Swapping side chains on a nanobody against a plasmid stabilization protein

The target is a plasmid stabilization system protein from Terriglobus roseus: MAFPIELTRRAERDLAHIAKFVEVQLHQAASDWFVGLTDTILSLRHLPKRGSLVAGKSGRRQLFYGSKPHVYKVIYVVNDTAGKVTILQVRHGARRPIR

The starting nanobody, numbered sequentially like the target, is: QVQLQESGGGLVQAGGSLRLSCAASGGVSLIYRMAWFRQAPGKAREFAAGIEVNHGNTDYEDSVKGRFTISRDNAKNTMYLQMNSLKPEDTAVYYCAAQTLSVSDNYTSPESYKYWGKGTQVTVSS

In silico complex, binder last:
């Protein structure tokens, strides 16, 4: 059984800004790339706990999309009691710290 | 905000055809599915046909299968409903609806759709 997906207003704004930034309306390649991002989000309907836990943020998980230098993080929570996934935000990925 | 505008409704004799259009504008990048719902007088609004925007998968309510065909022109952000072999029971106000990436298995429920058009009347006379 698939988990329903809920987007916060912040997550909706993030996605809208990303779509404008990559100019999905002007370029087929940008549109295809953005569809990949949205498909990544929708994939959380299944096996939603596969995203890694965000250190220091109880219950928050992340899943990555894209390739350097344009990697995006989908930050979300899984509510087992309600049986749903909530997408909290979508951010440009920070690189892991290098010593 | 997404805005939806239906057109193409009207009066047609039983056995006839109509083609409905729904133009989407505004924040269309977040639309996952578009659908047609219909509401006959005194009845609840019910799902008729739906289409996933990005991958083109379609679904139909049983009473319209084989008679109605949903399609979409991605360049124009416009969904169509080709309605053939119309029956008096198809008489209703037809509503365009859009579902965002907030999705559930209840895609035939009106509650799963955030954006709605104002509707277009289809009347099928005997």
């Amino acid at each position: 059984m698939a988990f329903p997906i809920e987007l916060t207003r912040r997550a909706e704004r993030d996605l809208a800004h990303i779509a404008k930034f990559v100019e999905v309306q002007l370029h087929q390649a940008a549109s295809d790339w953005f569809v990949g991002l949205t498909d990544t989000i929708l994939s959380l309907r299944h096996l939603p706990k596969r995203g890694s836990l965000v250190a220091g943020k109880s219950g928050r998980r992340q899943l990555f999309y894209g390739s350097k230098p344009h990697v995006y993080k989908v930050i979300y929570v899984v509510n087992d009691t309600a049986g749903k996934v909530t997408i909290l935000q979508v951010r440009h990925g920070a690189r892991r710290p290098i010593r | 905000q997404v805005q939806l505008q239906e057109s193409g409704g009207g009066l047609v004799q039983a056995g006839g055809s109509l083609r409905l259009s729904c133009a989407a504008s505004g924040g269309v990048s977040l639309i996952y599915r578009m659908a047609w719902f219909r509401q006959a007088p005194g009845k609840a609004r019910e799902f008729a046909a739906g289409i996933e925007v990005n991958h083109g998968n379609t679904d139909y309510e049983d009473s319209v299968k084989g008679r109605f065909t949903i399609s979409r022109d991605n360049a124009k952000n416009t969904m169509y409903l080709q309605m053939n072999s119309l029956k008096p029971e198809d008489t209703a106000v037809y509503y365009c609806a859009a579902q965002t990436l907030s999705v559930s298995d209840n895609y035939t429920s009106p509650e799963s759709y955030k954006y709605w058009g104002k509707g277009t009347q289809v009347t099928v006379s005997s």

All structures and binding effects here come from computation, and none has been measured.

In the binder's CDR3, V103 forms a backbone hydrogen bond with the target's strand residue I5 and rests against its L42. Does V103->I leave the target bound more firmly than the starting design does? No, far less firmly, by prediction. Isoleucine keeps both contacts, and binder D105 even gains a salt bridge to target R45, so the contacts do not explain the loss. The starting design remains the current lead.

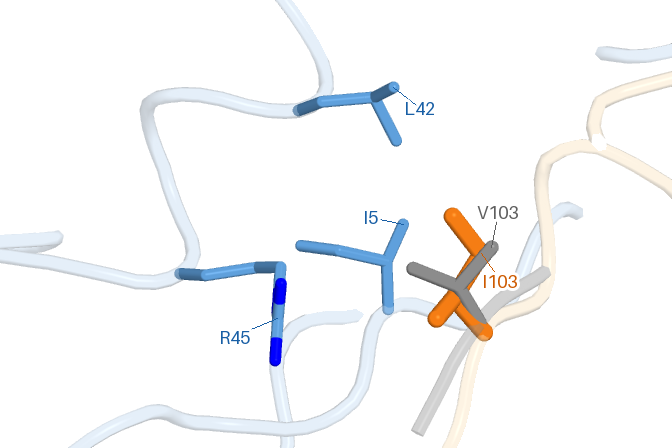
V103->I beside target I5, L42 and R45, with the old side chain gray, the new one orange and target residues blue. Each close-up shows one of several predicted models, with close polar atoms joined by dashes; a bond that most other predictions lack is treated as absent in the text.

Binder V28, in CDR1, only grazes target Q25. What does V28->P do to predicted affinity? It reduces it, and the swap is dropped. Proline meets target A16 and binder N54 gains a hydrogen bond to target T38, but binder V103 loses target L42. The rigid proline may shift how the nanobody sits.

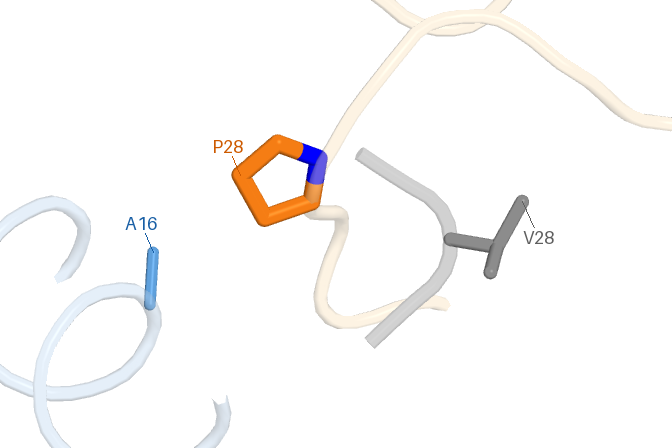
V28->P near target A16, with the old binder overlaid on the new pose.

Binder V103 still touches target I5 and L42. After V103->Y, does predicted binding go down? No, it goes up, and this mutant becomes the current lead. Tyrosine keeps the backbone bond and lies against target A2, I5 and R45 instead of L42. Binder N54 and T100 gain hydrogen bonds to target T38 and E12, and binder L101 reaches target I41, though binder S102 loses its bond to the target's L7 backbone. A broad ring probably covers surface that valine cannot reach.

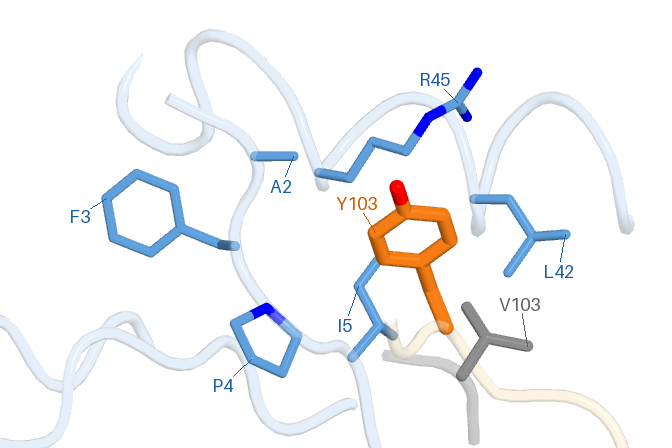
V103->Y among target A2, F3, P4, I5, L42 and R45.

Next along CDR3, binder S104 makes no lasting contact with the target. Does S104->V give a firmer hold than the current lead? Yes, a firmer one is predicted, and the swap is kept. Valine settles against the target's helix at L42 and R45, plausibly burying nonpolar surface better than serine. Binder S102 regains its bond, L30 reaches target F34 and Y103 reaches target P4, while the contacts just gained by N54, T100 and L101 disappear.

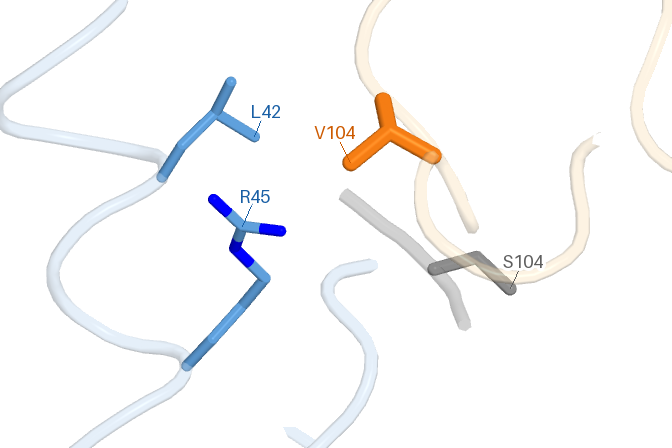
S104->V beside target L42 and R45, with the old binder overlaid on the new pose.

Binder S102 hydrogen-bonds to the backbone of target L7. What does S102->H do to predicted affinity? It reduces it sharply, so serine stays. Histidine keeps a bond to that backbone and adds contact with target E6 and L7. The contacts show no obvious fault, but a ring may be too bulky this close to the strand.

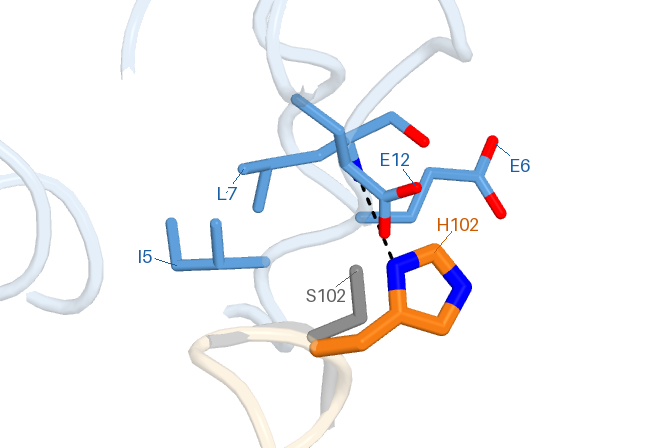
S102->H with target I5, E6, L7 and E12.

Binder L101 nestles among target L7, T38 and L42, between strand and helix. After L101->P, does modelled binding fall? Yes, it falls, and leucine stays. Proline still touches target L7 and L42 but misses T38, suggesting that it fills this largely nonpolar hollow less completely.

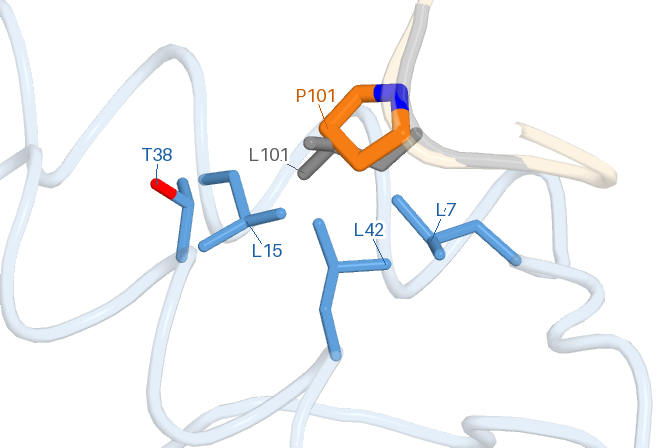
L101->P with target L7, L15, T38 and L42.

Binder V104 leans on target L42 and R45. Is the target held more firmly with V104->F? No, much less firmly in the prediction, and valine stays. Phenylalanine touches only R45, while binder L30, Y103 and D105 lose their packing against target F34, P4 and R45, respectively. The site seems to suit a compact nonpolar group, with a large ring disturbing its neighbors.

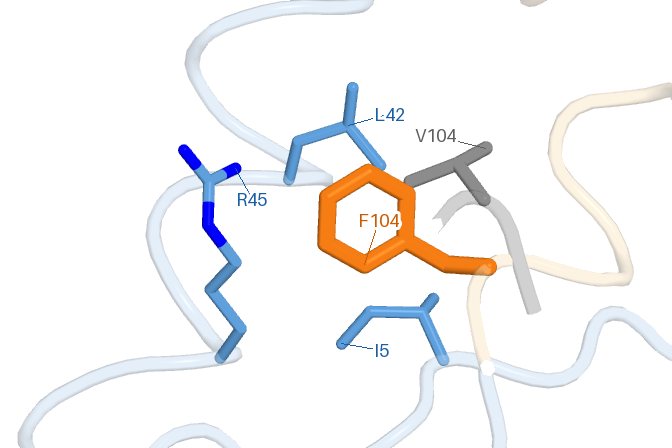
V104->F near target I5, L42 and R45.

In the current lead, binder Y103 lies against target P4 and E6 and bonds to the I5 backbone, while binder E111 has no stable contact. What do Y103->V and E111->S together do to predicted affinity? They reduce it greatly, and neither is kept. Valine retains the backbone bond but trades P4 and E6 for target L42, and S111 stays clear of the target. Binder V104 loses target L42 and R45, and binder L30 loses target F34. The missing ring is the likelier cause, though the pair cannot be separated here.

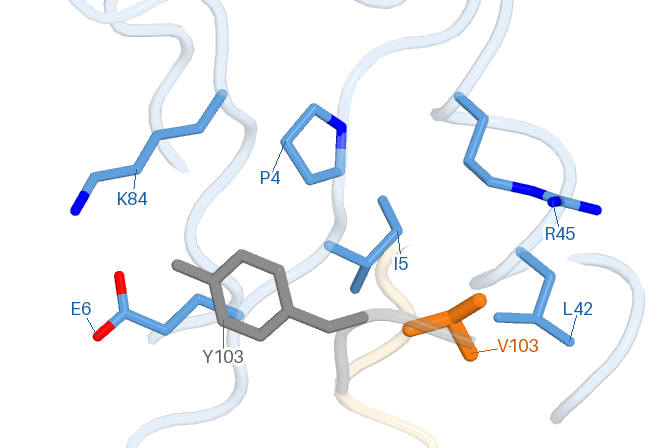
Y103->V with target P4, I5, E6, L42, R45 and K84.

Binder D105 rests against target R45 and forms a salt bridge with it. Does predicted binding drop after D105->E? No, it stays about level, and the current lead keeps aspartate. Glutamate makes the same contacts, so the long, flexible arginine can apparently meet either acid.

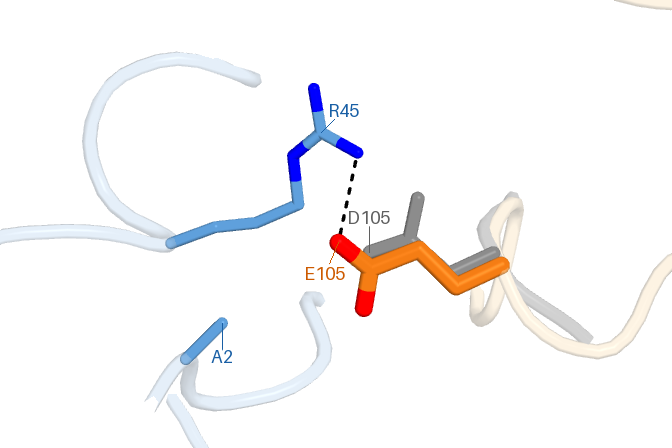
D105->E near target A2 and R45.

Binder Y103 covers target P4 and E6 while bonding to I5. Does Y103->I alone hold the target more firmly than the current lead? No, the predicted hold is far weaker, and tyrosine stays. Like valine, isoleucine keeps the backbone bond and turns to target L42, while binder V104 and L30 lose the same contacts as before. A side chain that branches close to the backbone may compete with binder V104 for L42 while leaving P4 and E6 uncovered.

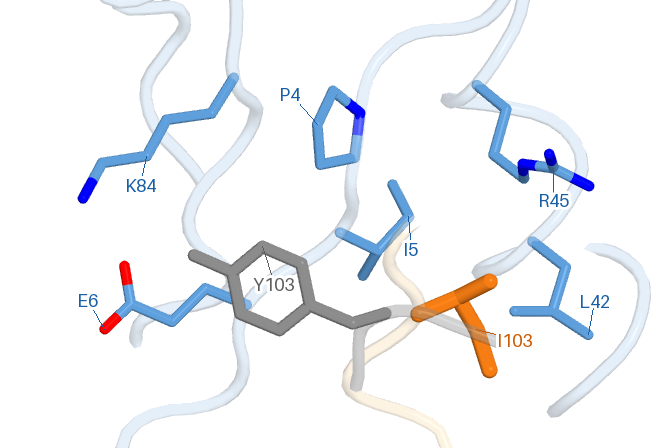
Y103->I with target P4, I5, E6, L42, R45 and K84.

Back at binder S102, with its bond to the target's L7 backbone, what does S102->L do to predicted affinity? It reduces it severely, and the swap is discarded. This mutant cannot be placed reliably on the target, so its contacts are unknown. Leucine lacks a hydroxyl, but histidine fared badly even with a hydrogen bond, which points to size as a shared problem.

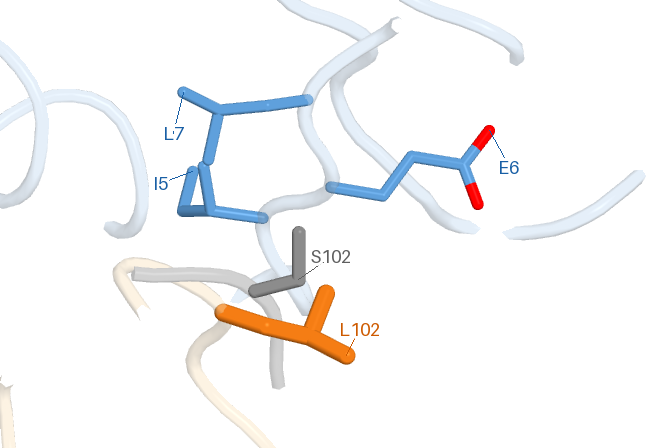
S102->L near target I5, E6 and L7.

Binder N54, in CDR2, touches target V35, and binder L101 sits among target L7, T38 and L42. After N54->Y with L101->H, does computed binding go down? Yes, a long way, and both swaps are dropped. No dependable arrangement of the complex emerges. A polar ring may suit leucine's hollow poorly, but the tyrosine could also be responsible.

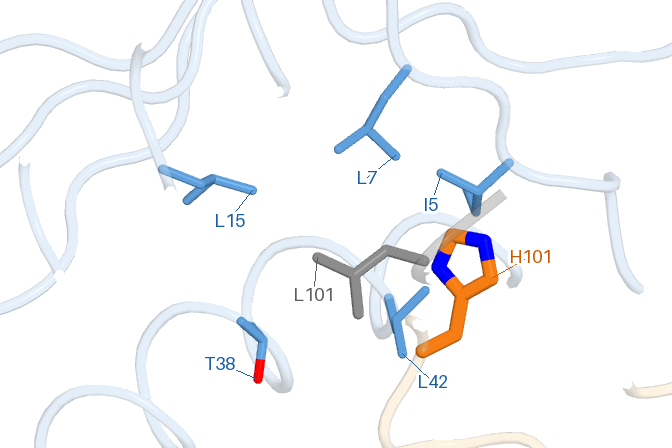
L101->H with target I5, L7, L15, T38 and L42.

Binder H55, in CDR2, hydrogen-bonds to target D39, and binder Y103 contacts target P4, I5 and E6. Do H55->R and Y103->L together bind the target more firmly? No, less firmly by prediction, so the current lead stands. Arginine only brushes D39 despite their opposite charges, while leucine keeps I5 and E6 but loses P4. Either loss could account for the decline.

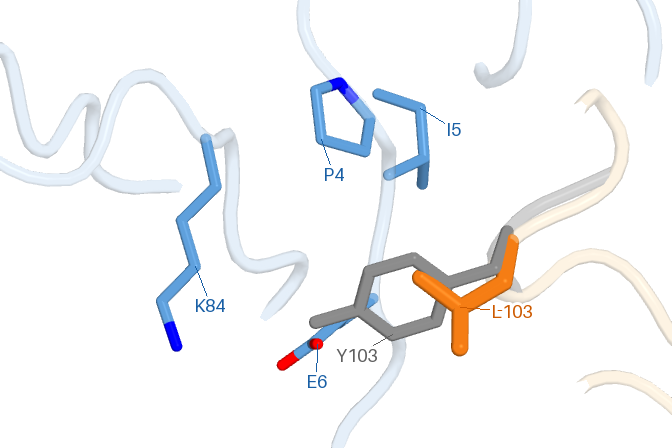
Y103->L with target P4, I5, E6 and K84.

Binder N54 rests on target V35, and binder T100, in CDR3, hardly reaches target E12. What do N54->S and T100->N do to predicted affinity? They raise it, and this double mutant becomes the current lead. Serine keeps the V35 contact, asparagine hydrogen-bonds to E12, and binder L101 again reaches target I41. An amide is a natural donor to glutamate and may explain the gain, but neither swap is tested alone.

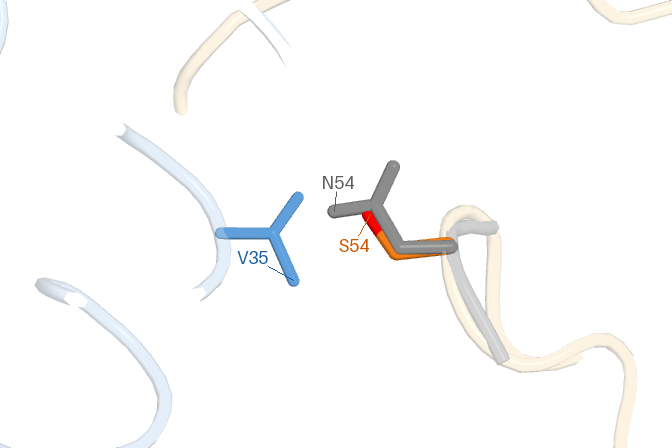
N54->S beside target V35.

Binder Y103 now hydrogen-bonds to target E6, besides touching P4 and E6 and pairing with the I5 backbone. After Y103->F, does predicted binding go down? No, it stays roughly level, and tyrosine is retained. Phenylalanine loses the hydrogen bond to E6 and keeps the rest. This suggests that the ring matters much more than its hydroxyl.

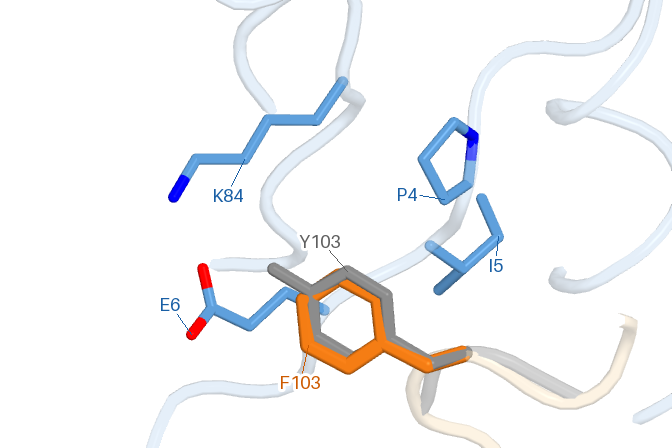
Y103->F with target P4, I5, E6 and K84.

Binder V28 has no persistent contact in the current lead, while binder Y103 engages target P4, I5 and E6. Is the target bound more firmly with V28->L and Y103->K? No, far less firmly in the model, and neither swap is kept. L28 stays away from the target, lysine keeps only the backbone bond, and binder L101 loses target I41. No salt bridge forms with target E6. The result fits a need for a ring at 103, although L28 may contribute.

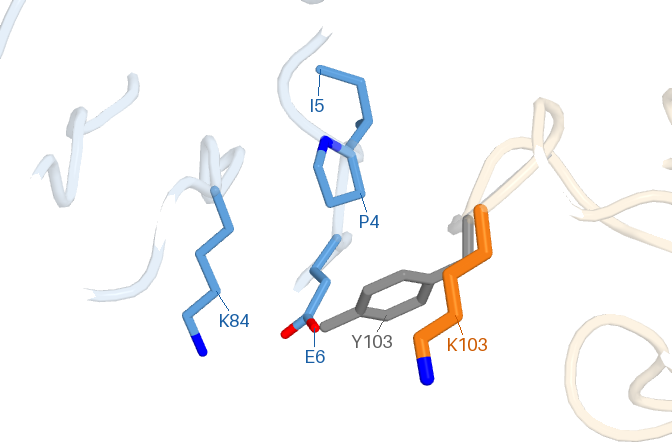
Y103->K with target P4, I5, E6 and K84.

Binder N100 hydrogen-bonds to target E12. What does N100->H do to predicted affinity? It reduces it steeply, so asparagine stays. Histidine touches E12 without bonding to it. Binder L101 loses target I41, and binder Y103 loses both target P4 and its backbone bond to I5. The bulkier residue probably nudges CDR3 away from the strand.

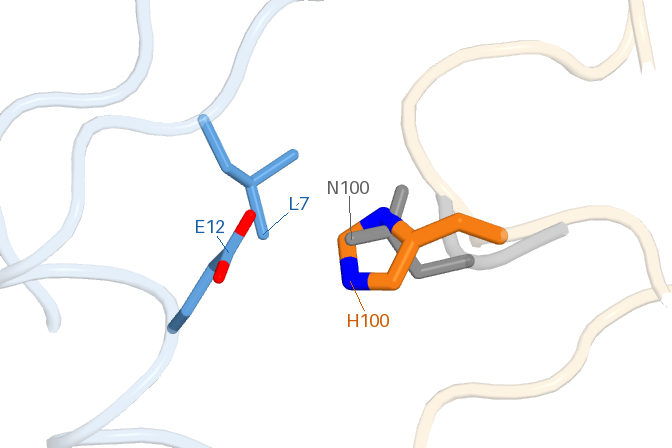
N100->H near target L7 and E12.

Binder L101 now contacts target L7, T38, I41 and L42. Does modelled binding fall after L101->N? Yes, drastically, and the swap is dropped. The mutant's position on the target is too uncertain to read contacts from. Asparagine is near leucine in size but polar, so the hollow probably calls for a hydrophobic occupant.

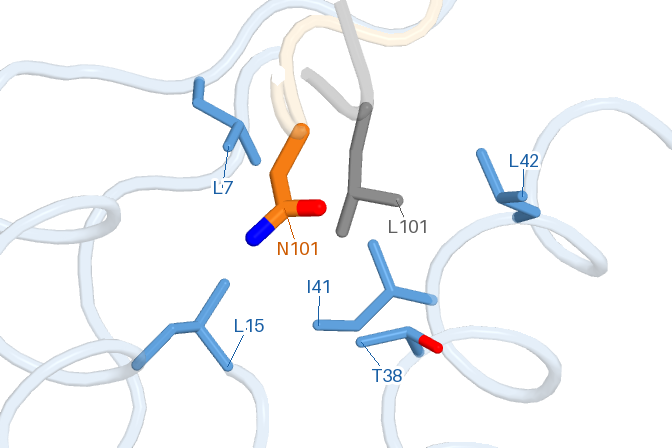
L101->N with target L7, L15, T38, I41 and L42, with the mutant overlaid on the earlier design's pose.

Binder L101 again starts among target L7, T38, I41 and L42. Does L101->G leave the target bound more firmly than the current lead does? No, far less firmly by prediction, and leucine stays. Again no trustworthy complex is found. Glycine would empty the hollow and loosen the loop, which fits the milder loss with proline, a partial filler.

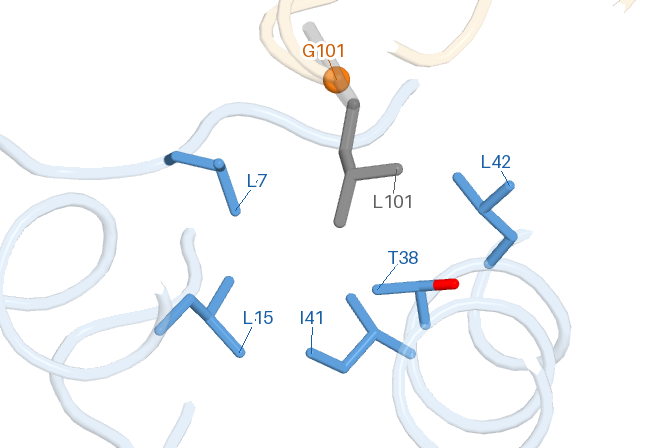
L101->G with target L7, L15, T38, I41 and L42, with the mutant overlaid on the earlier design's pose.

The best design overall carries N54->S, T100->N, V103->Y and S104->V. It is predicted to bind far better than the start, with a confidently modelled interface.

Its sequence is: QVQLQESGGGLVQAGGSLRLSCAASGGVSLIYRMAWFRQAPGKAREFAAGIEVSHGNTDYEDSVKGRFTISRDNAKNTMYLQMNSLKPEDTAVYYCAAQNLSYVDNYTSPESYKYWGKGTQVTVSS

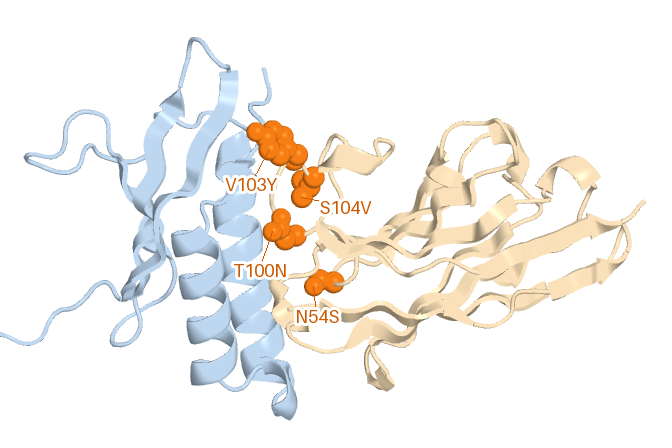
The final complex, with the target pale blue, the binder pale orange and the side chains that differ from the start as orange spheres.

The predictions favor a CDR3 that follows the target's strand from I5 to L7 while reaching the neighboring helix. On the binder, that means leucine at 101 among target L7, T38, I41 and L42, and a small serine at 102 bonding to the L7 backbone. Position 103 does best with tyrosine or phenylalanine over target P4 and E6, and 104 with a compact valine against target L42 and R45. Either acid serves at 105 opposite target R45. Asparagine at 100, bonding to target E12, is favored together with serine at 54 against target V35.

Around this core, binder L30 touches target E12, L15 and F34, binder Y32 touches target L42, binder H55 bonds to target D39, and binder K114 forms a salt bridge with target E12, though none of these is tested alone. The predictions argue against proline at binder position 28, histidine at 100, polar or shortened side chains at 101, bulk at 102, nonaromatic residues at 103 and a large ring at 104.